# Nanobody recognition of dihydrofolate reductase

The target was dihydrofolate reductase from Pseudomonadota: MRNALIVAMSRNHVIGRNNALPWYLPGDLKYFKQATMGKPILMGRKTFDSIGRPLPGRLNLVITRDDQWEAPTGAVAEPSLESAIHRASAQAELDGAGEIMVIGGGQIYDLALPLIDRMYVTLVHDEVDGDAFFPSVDWSEWEEVGREDFQASGNNPYDYSFVVFDRKDRAK

The starting nanobody, numbered sequentially like the target, was: QLQLVESGGGLVQAGGSMRLSCAASGTSTLYYTGWHRQAPGKQRELVAKIVGGTPSYDDSVKGRFTISRDNTKNTVYLQMNSLKVEDTAVYYCAAVAYFFDDEEYWGQGTQVTVSS

Backbone model:
Amino acid sequence: MRNALIVAMSRNHVIGRNNALPWYLPGDLKYFKQATMGKPILMGRKTFDSIGRPLPGRLNLVITRDDQWEAPTGAVAEPSLESAIHRASAQAELDGAGEIMVIGGGQIYDLALPLIDRMYVTLVHDEVDGDAFFPSVDWSEWEEVGREDFQASGNNPYDYSFVVFDRKDRAK
Amino acid sequence: QLQLVESGGGLVQAGGSMRLSCAASGTSTLYYTGWHRQAPGKQRELVAKIVGGTPSYDDSVKGRFTISRDNTKNTVYLQMNSLKVEDTAVYYCAAVAYFFDDEEYWGQGTQVTVSS
């Protein structure tokens, strides 16, 4: 079982602005769906609210300390990251999925990062203004194992890349 | 299911004004909305969009067109002022209801004809 995260960030590590994405990248939305489909997805309450509905075809685990919050059909509330990972891992095993997917936001990425084996990163090749950021990463601990580059086109003004990072083997 | 219905097109004299509407149904949220147009013999082009609440415009319409959204009616507008003959096209509304959703929805279009 692999713990993974998926994130889109700018060159200056912005992942959000005013509880929304500051860009519209149709190719990235398609990539996100392909990478997460059939896998449990773990997110904070603000990220869930920004999405606006449970994402179909995936167990939606919403991490919140608000025990009065009622998850809609298609989502499940969990009180902590640890309980969410436990439930996600059990479901992934039942479904034959090979990994669980943390999808944000910034606080959840920060809490989860020490436990992550793989990162699916969309790099938006520009600096943008934002108020939410991906946590600091010691990139020397990570190996790039895949990359696909795209140029701006159509209604997308940004060059971007899909990059996959695996955590390097630790001490033996 | 998100559905988009455009209205407000028609015939207008050059220098005139017109407002297009795009009524959205099947969702309470719109992450991305945009207006596109296709003139005869040309490719469809983006005219105006709203992403994360921020509008932006093609240079050919900047200062003349305004995109806006009324959240209470779940409707997106395109106010077109100082219309030119070259603005003649079929205008299409496009939207994505939720971010992390890859499905882009399109209306059937409304004809705008600007006569000299």

All structures and binding effects described here were predicted by computation, and none was measured.

## The aromatic side chains of CDR1 and CDR3

The first step, Y31W/T54I in the nanobody, was computed to be unfavorable. Tyr31 in CDR1 had hydrogen-bonded to the backbone of target Trp23 and rested against Tyr24 beside it, while Thr54 in CDR2 had no lasting partner. The variant could not be placed reliably on the target, leaving the cause unclear, and the starting design remained the running best.

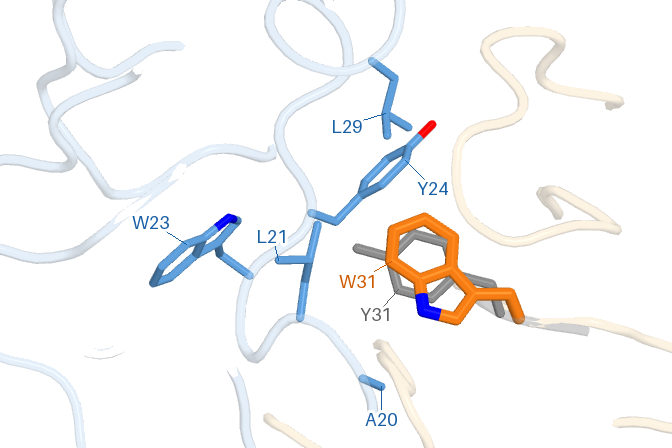
Y31W near target Trp23 and Tyr24, with the old side chain in gray, the new in orange and target residues in blue. The close-ups each come from a single predicted structure, whose polar contacts are dashed; only those that persist from model to model count as bonds in the text.

Y32D/Y98W/F99M was expected to reduce affinity. Binder Tyr32 had lain against target Tyr24; in CDR3, Tyr98 had covered target Ile51, Gly52 and Arg53, and Phe99 had met target Leu21, Ser50 and Ile51. No dependable binding mode emerged. Trading a packed ring for a charged aspartate may have been costly, but the three changes could not be separated.

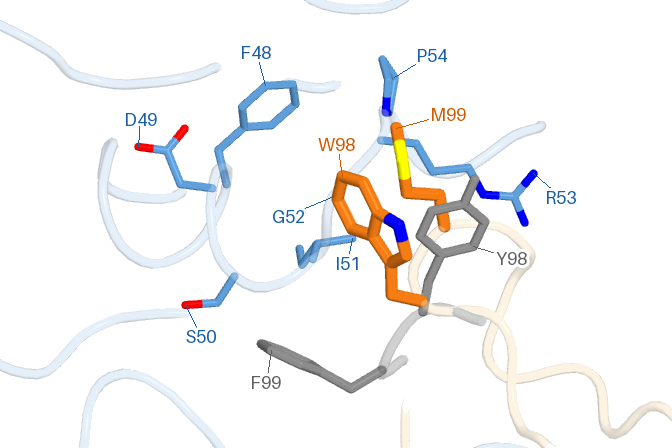
Y98W and F99M, overlaid on the earlier pose, beside target Ser50, Ile51, Gly52 and Arg53.

G52S/F100Y/D101T was computed to be favorable and became the running best. In CDR2, Ser52 formed a hydrogen bond to the backbone of target Leu21, which glycine had only grazed. In CDR3, Tyr100 kept the phenylalanine's contacts with target Phe32, Ile51 and Leu55 and added Leu21 and Ile103, apparently filling this hydrophobic pocket more completely. Binder Thr101 gave up the aspartate's salt bridge to target Arg53.

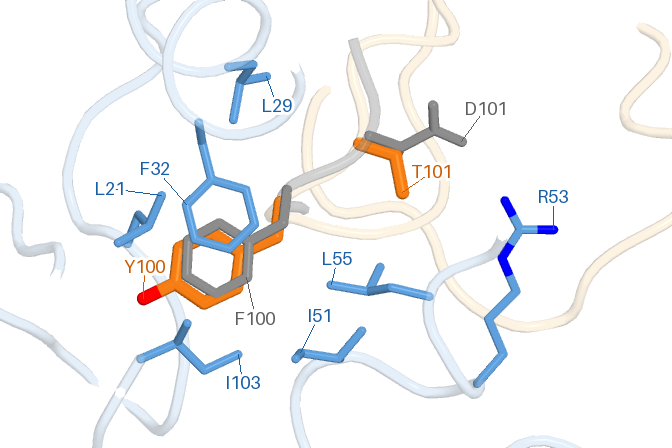
F100Y and D101T among target Leu21, Phe32, Ile51, Arg53, Leu55 and Ile103.

The next step, T101M/E104Y, was expected to reduce affinity greatly. Binder Thr101 had made only glancing contacts, whereas Glu104, also in CDR3, had hydrogen-bonded to target Tyr24. Losing that carboxylate was one plausible cause, although the new complex was too uncertain to show it.

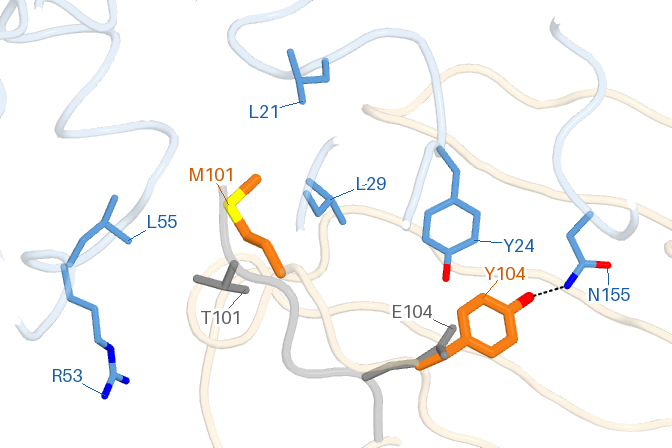
T101M and E104Y with target Tyr24, Leu29, Arg53 and Leu55.

Y100F/T101D was computed to be roughly neutral and was not adopted. Binder Phe100 lost touch with target Leu21 and Ile103, while Asp101 recovered the salt bridge to target Arg53, so the two effects may have cancelled. Because this variant differed from the start only by G52S, it also suggested that the serine had contributed to the earlier gain.

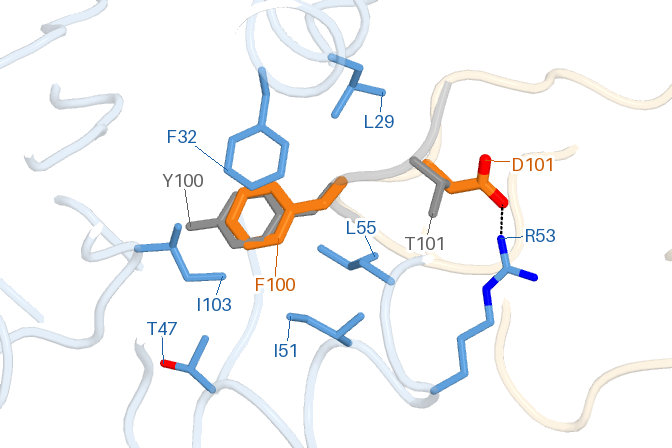
Y100F and T101D with target Phe32, Ile51, Arg53 and Ile103.

## CDR2 and the tip of CDR3

S52G/T54S/Y98G was computed to be strongly unfavorable. In the running best, Ser52 bonded to the backbone of target Leu21, Thr54 now bonded to target Arg17, and Tyr98 lay over target Gly52 and Arg53. The variant had no clear orientation. Glycine at binder position 98 removed a broad packing surface and may also have loosened the loop.

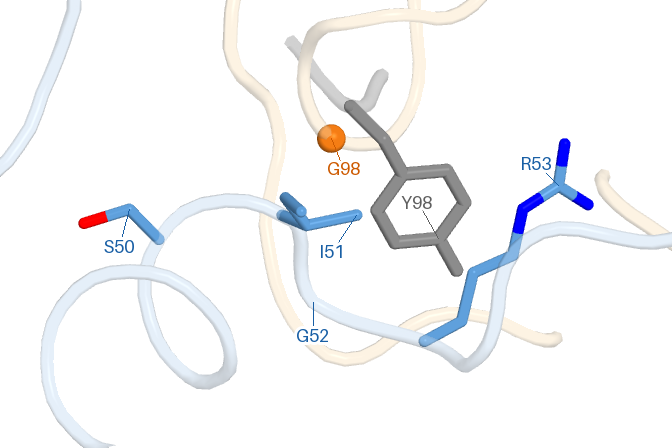
Y98G beside target Ile51, Gly52 and Arg53.

With S52R/V96Y, a large reduction in affinity was expected. Both changes put bulky side chains where small ones had served, Ser52 at the backbone of target Leu21 and Val96 of CDR3 against target Tyr24. Crowding was a reasonable inference, though no trustworthy complex was obtained.

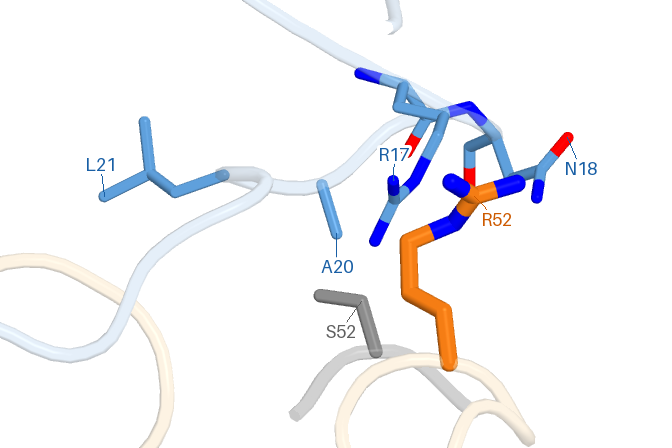
S52R, superimposed on the earlier pose, near target Arg17, Asn18, Ala20 and Leu21.

F99T/Y100V was computed to be highly unfavorable. Binder Phe99 had contacted target Ala20, Leu21, Ser50 and Ile51, while its neighbor Tyr100 occupied the hydrophobic pocket. Short, branched side chains probably could not span the same surfaces, and the variant's placement was unresolved.

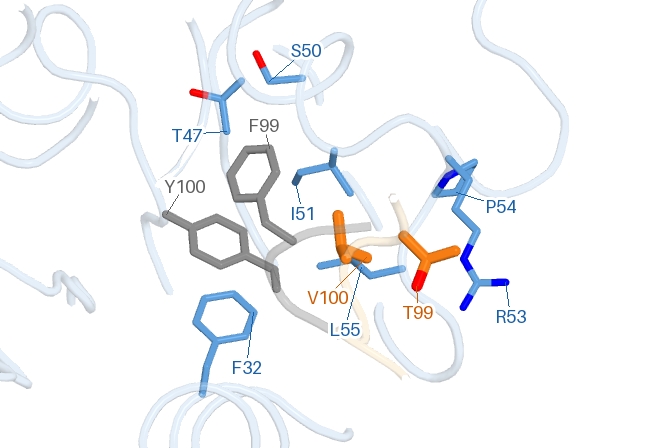
F99T and Y100V, overlaid on the earlier pose, with target Phe32, Ser50, Ile51 and Leu55.

The pair V51I/Y100K was expected to reduce affinity sharply. Val51 of CDR2 had nestled against target Trp23 and Tyr24, and isoleucine added only one carbon there. Lysine in place of binder Tyr100 seemed the likelier problem, since burying a charge among nonpolar groups is costly, but there was no reliable structure to confirm this.

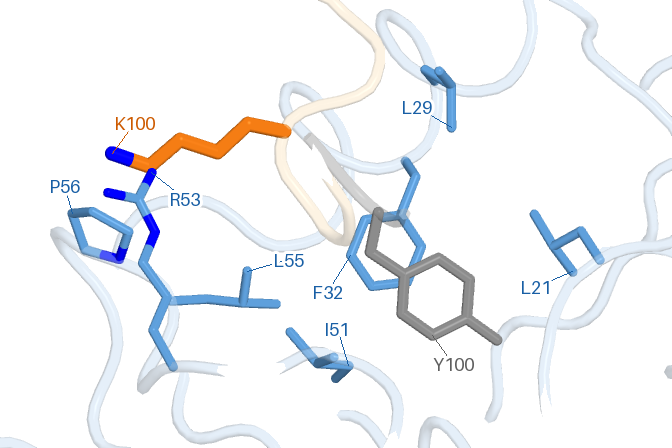
Y100K, superimposed on the earlier pose, among target Leu21, Phe32, Ile51 and Leu55.

Y31V/Y100I was computed to be very unfavorable. It removed binder Tyr31, which had touched target Leu21 and Tyr24 and bonded to the Trp23 backbone, together with the ring in the pocket. The new contacts could not be established. Hydrophobicity alone apparently failed to replace tyrosine at one or both sites.

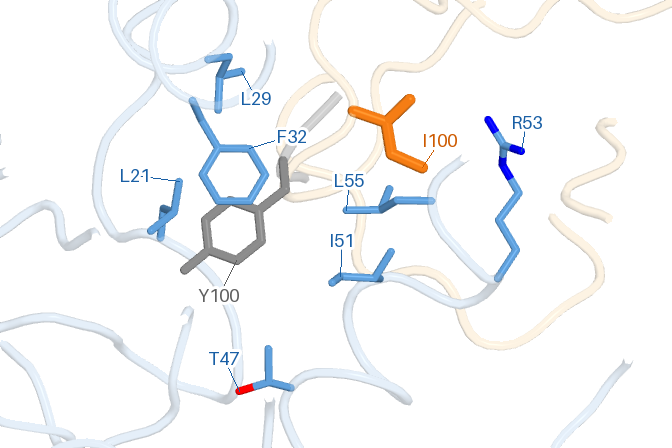
Y100I amid target Leu21, Phe32, Ile51 and Leu55.

S52G/F99M was expected to enhance affinity greatly, and both changes were carried forward. Binder Met99 met the same target residues as phenylalanine had: Ala20, Leu21, Ser50 and Ile51. Binder Gly52 surrendered the backbone hydrogen bond, and binder Tyr31 lost its contact with target Tyr24, so the contacts alone did not explain the gain. Flexible methionine may have fitted better than a rigid ring, though it was never tested alone and had not rescued the second step.

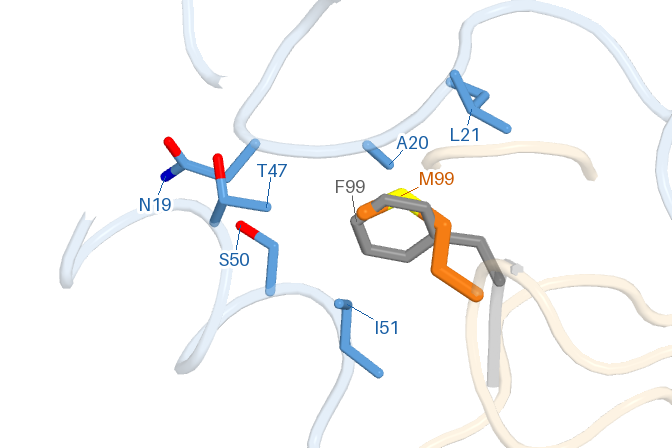
F99M against target Ala20, Leu21, Ser50 and Ile51.

## CDR3 along the target's Ser50 to Leu55 stretch

T33V/T101D was computed to be favorable, giving a new running best. Binder Asp101 restored the salt bridge to target Arg53, which threonine had merely brushed, while position 33 in CDR1 made no persistent contact before or after. Charge pairing was the visible explanation, but an indirect contribution from the valine remained possible.

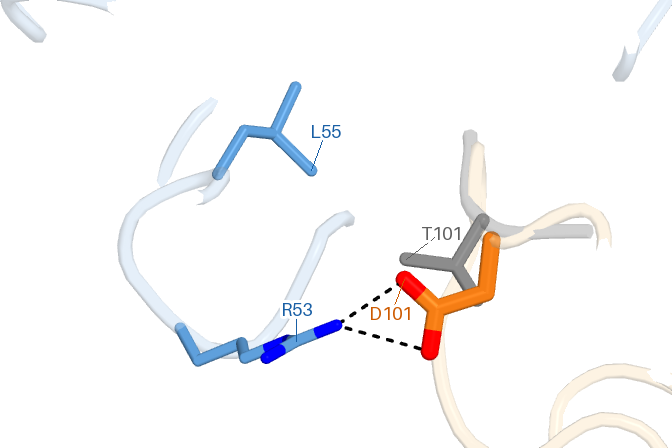
T101D beside target Arg53 and Leu55.

For T54S/Y98R/D102P, reduced affinity was expected. Binder Ser54 kept the hydrogen bond to target Arg17 but lost the packing there. Binder Arg98 bonded to the backbone of target Ile51, yet brought its positive charge close to target Arg53. Binder Pro102 still touched target Leu29 and Lys33 but lacked the aspartate's salt bridge to the lysine, and binder Met99 slipped off target Ile51. Poorer charge matching plausibly outweighed the new bond.

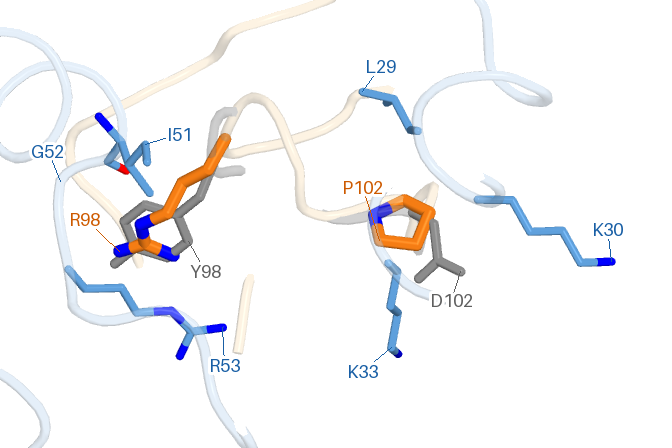
Y98R and D102P with target Leu29, Lys33, Ile51 and Arg53.

Y98I/M99Y was computed to be strongly unfavorable. Isoleucine replaced the flat ring over target Gly52 and Arg53, and tyrosine put a rigid, hydroxyl-bearing ring where methionine had met target Leu21 and Ile51. Either could have spoiled the fit, and the modelled complex was too doubtful to distinguish them.

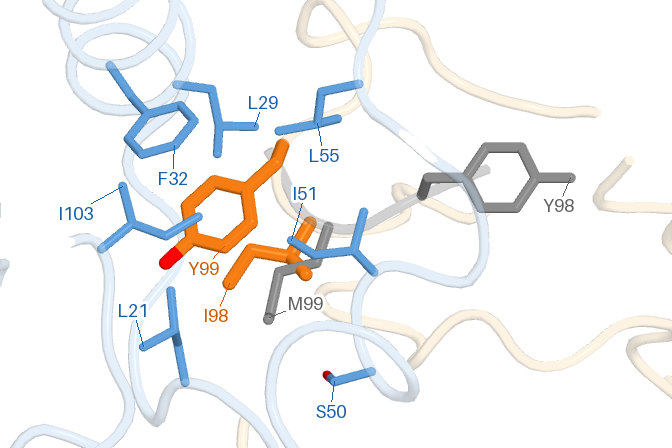
Y98I and M99Y near target Leu21, Phe32, Ser50 and Ile51.

Y32T/Y98F/Y100N was expected to reduce affinity severely. The three binder tyrosines had engaged, respectively, target Tyr24, target Gly52 and Arg53, and the hydrophobic pocket. No credible arrangement was found without them. Small, polar asparagine seemed poorly suited to the pocket, although the other changes may have shared the cost.

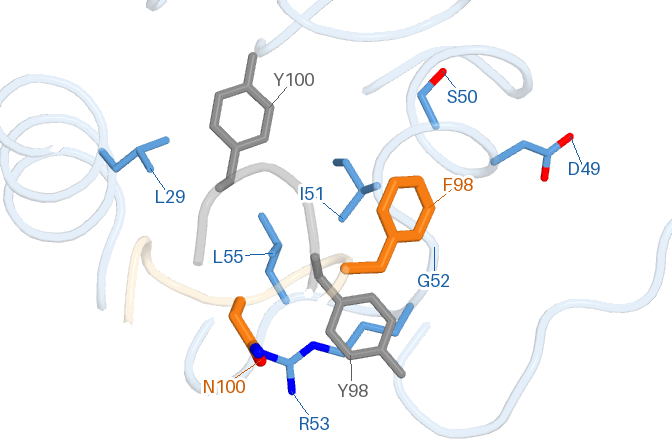
Y98F and Y100N, overlaid on the earlier pose, with target Ile51, Gly52, Arg53 and Leu55.

G53D/M99P was computed to be highly unfavorable. Binder Pro99 retained target Ile51 but lost Ala20, Leu21 and Ser50, while position 53 in CDR2 still had no stable partner. Target Tyr24 regained contact with binder Tyr31 and lost it with binder Val51. Proline's short reach and constrained backbone offered the likeliest explanation.

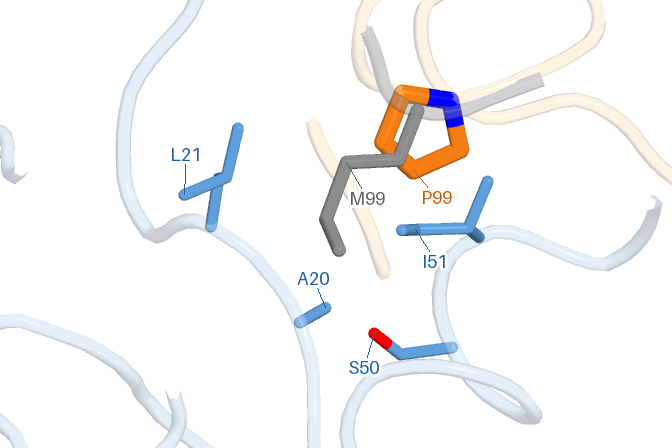
M99P beside target Ala20, Leu21, Ser50 and Ile51.

## The interface as a whole

The best design overall carried T33V/F99M/F100Y, changes that together were expected to enhance affinity greatly over the start: QLQLVESGGGLVQAGGSMRLSCAASGTSTLYYVGWHRQAPGKQRELVAKIVGGTPSYDDSVKGRFTISRDNTKNTVYLQMNSLKVEDTAVYYCAAVAYMYDDEEYWGQGTQVTVSS

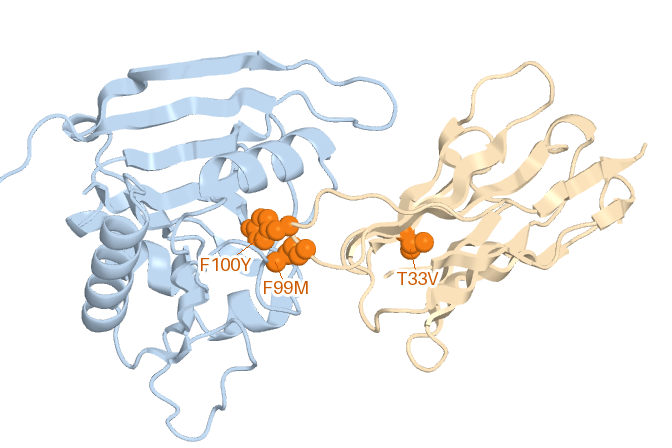
The final complex, with the target in pale blue, the nanobody in pale orange and side chains differing from the start as orange spheres.

The predictions favored a CDR3 with a hydrophobic tip followed by acidic residues. Binder position 100 suited an aromatic ring against target Phe32, Ile51 and Leu55, with tyrosine also reaching Leu21. The best combination placed methionine at 99, between target Leu21 and Ile51, and kept tyrosine at 98. Binder Asp101 and Asp102 paired with target Arg53 and Lys33, although the first bridge was dispensable in some improved designs. Around target Trp23 and Tyr24, the predictions favored retaining binder Tyr31, Tyr32, Val51, Val96 and Glu104, with Thr54 holding target Arg17.

They disfavored designs with a nonaromatic residue at binder position 100, with proline, threonine or tyrosine at 99, with a positive charge beside target Arg53, or with bulk at binder positions 52 and 96. Because every step combined changes, these preferences were firmer for the combinations than for any single residue.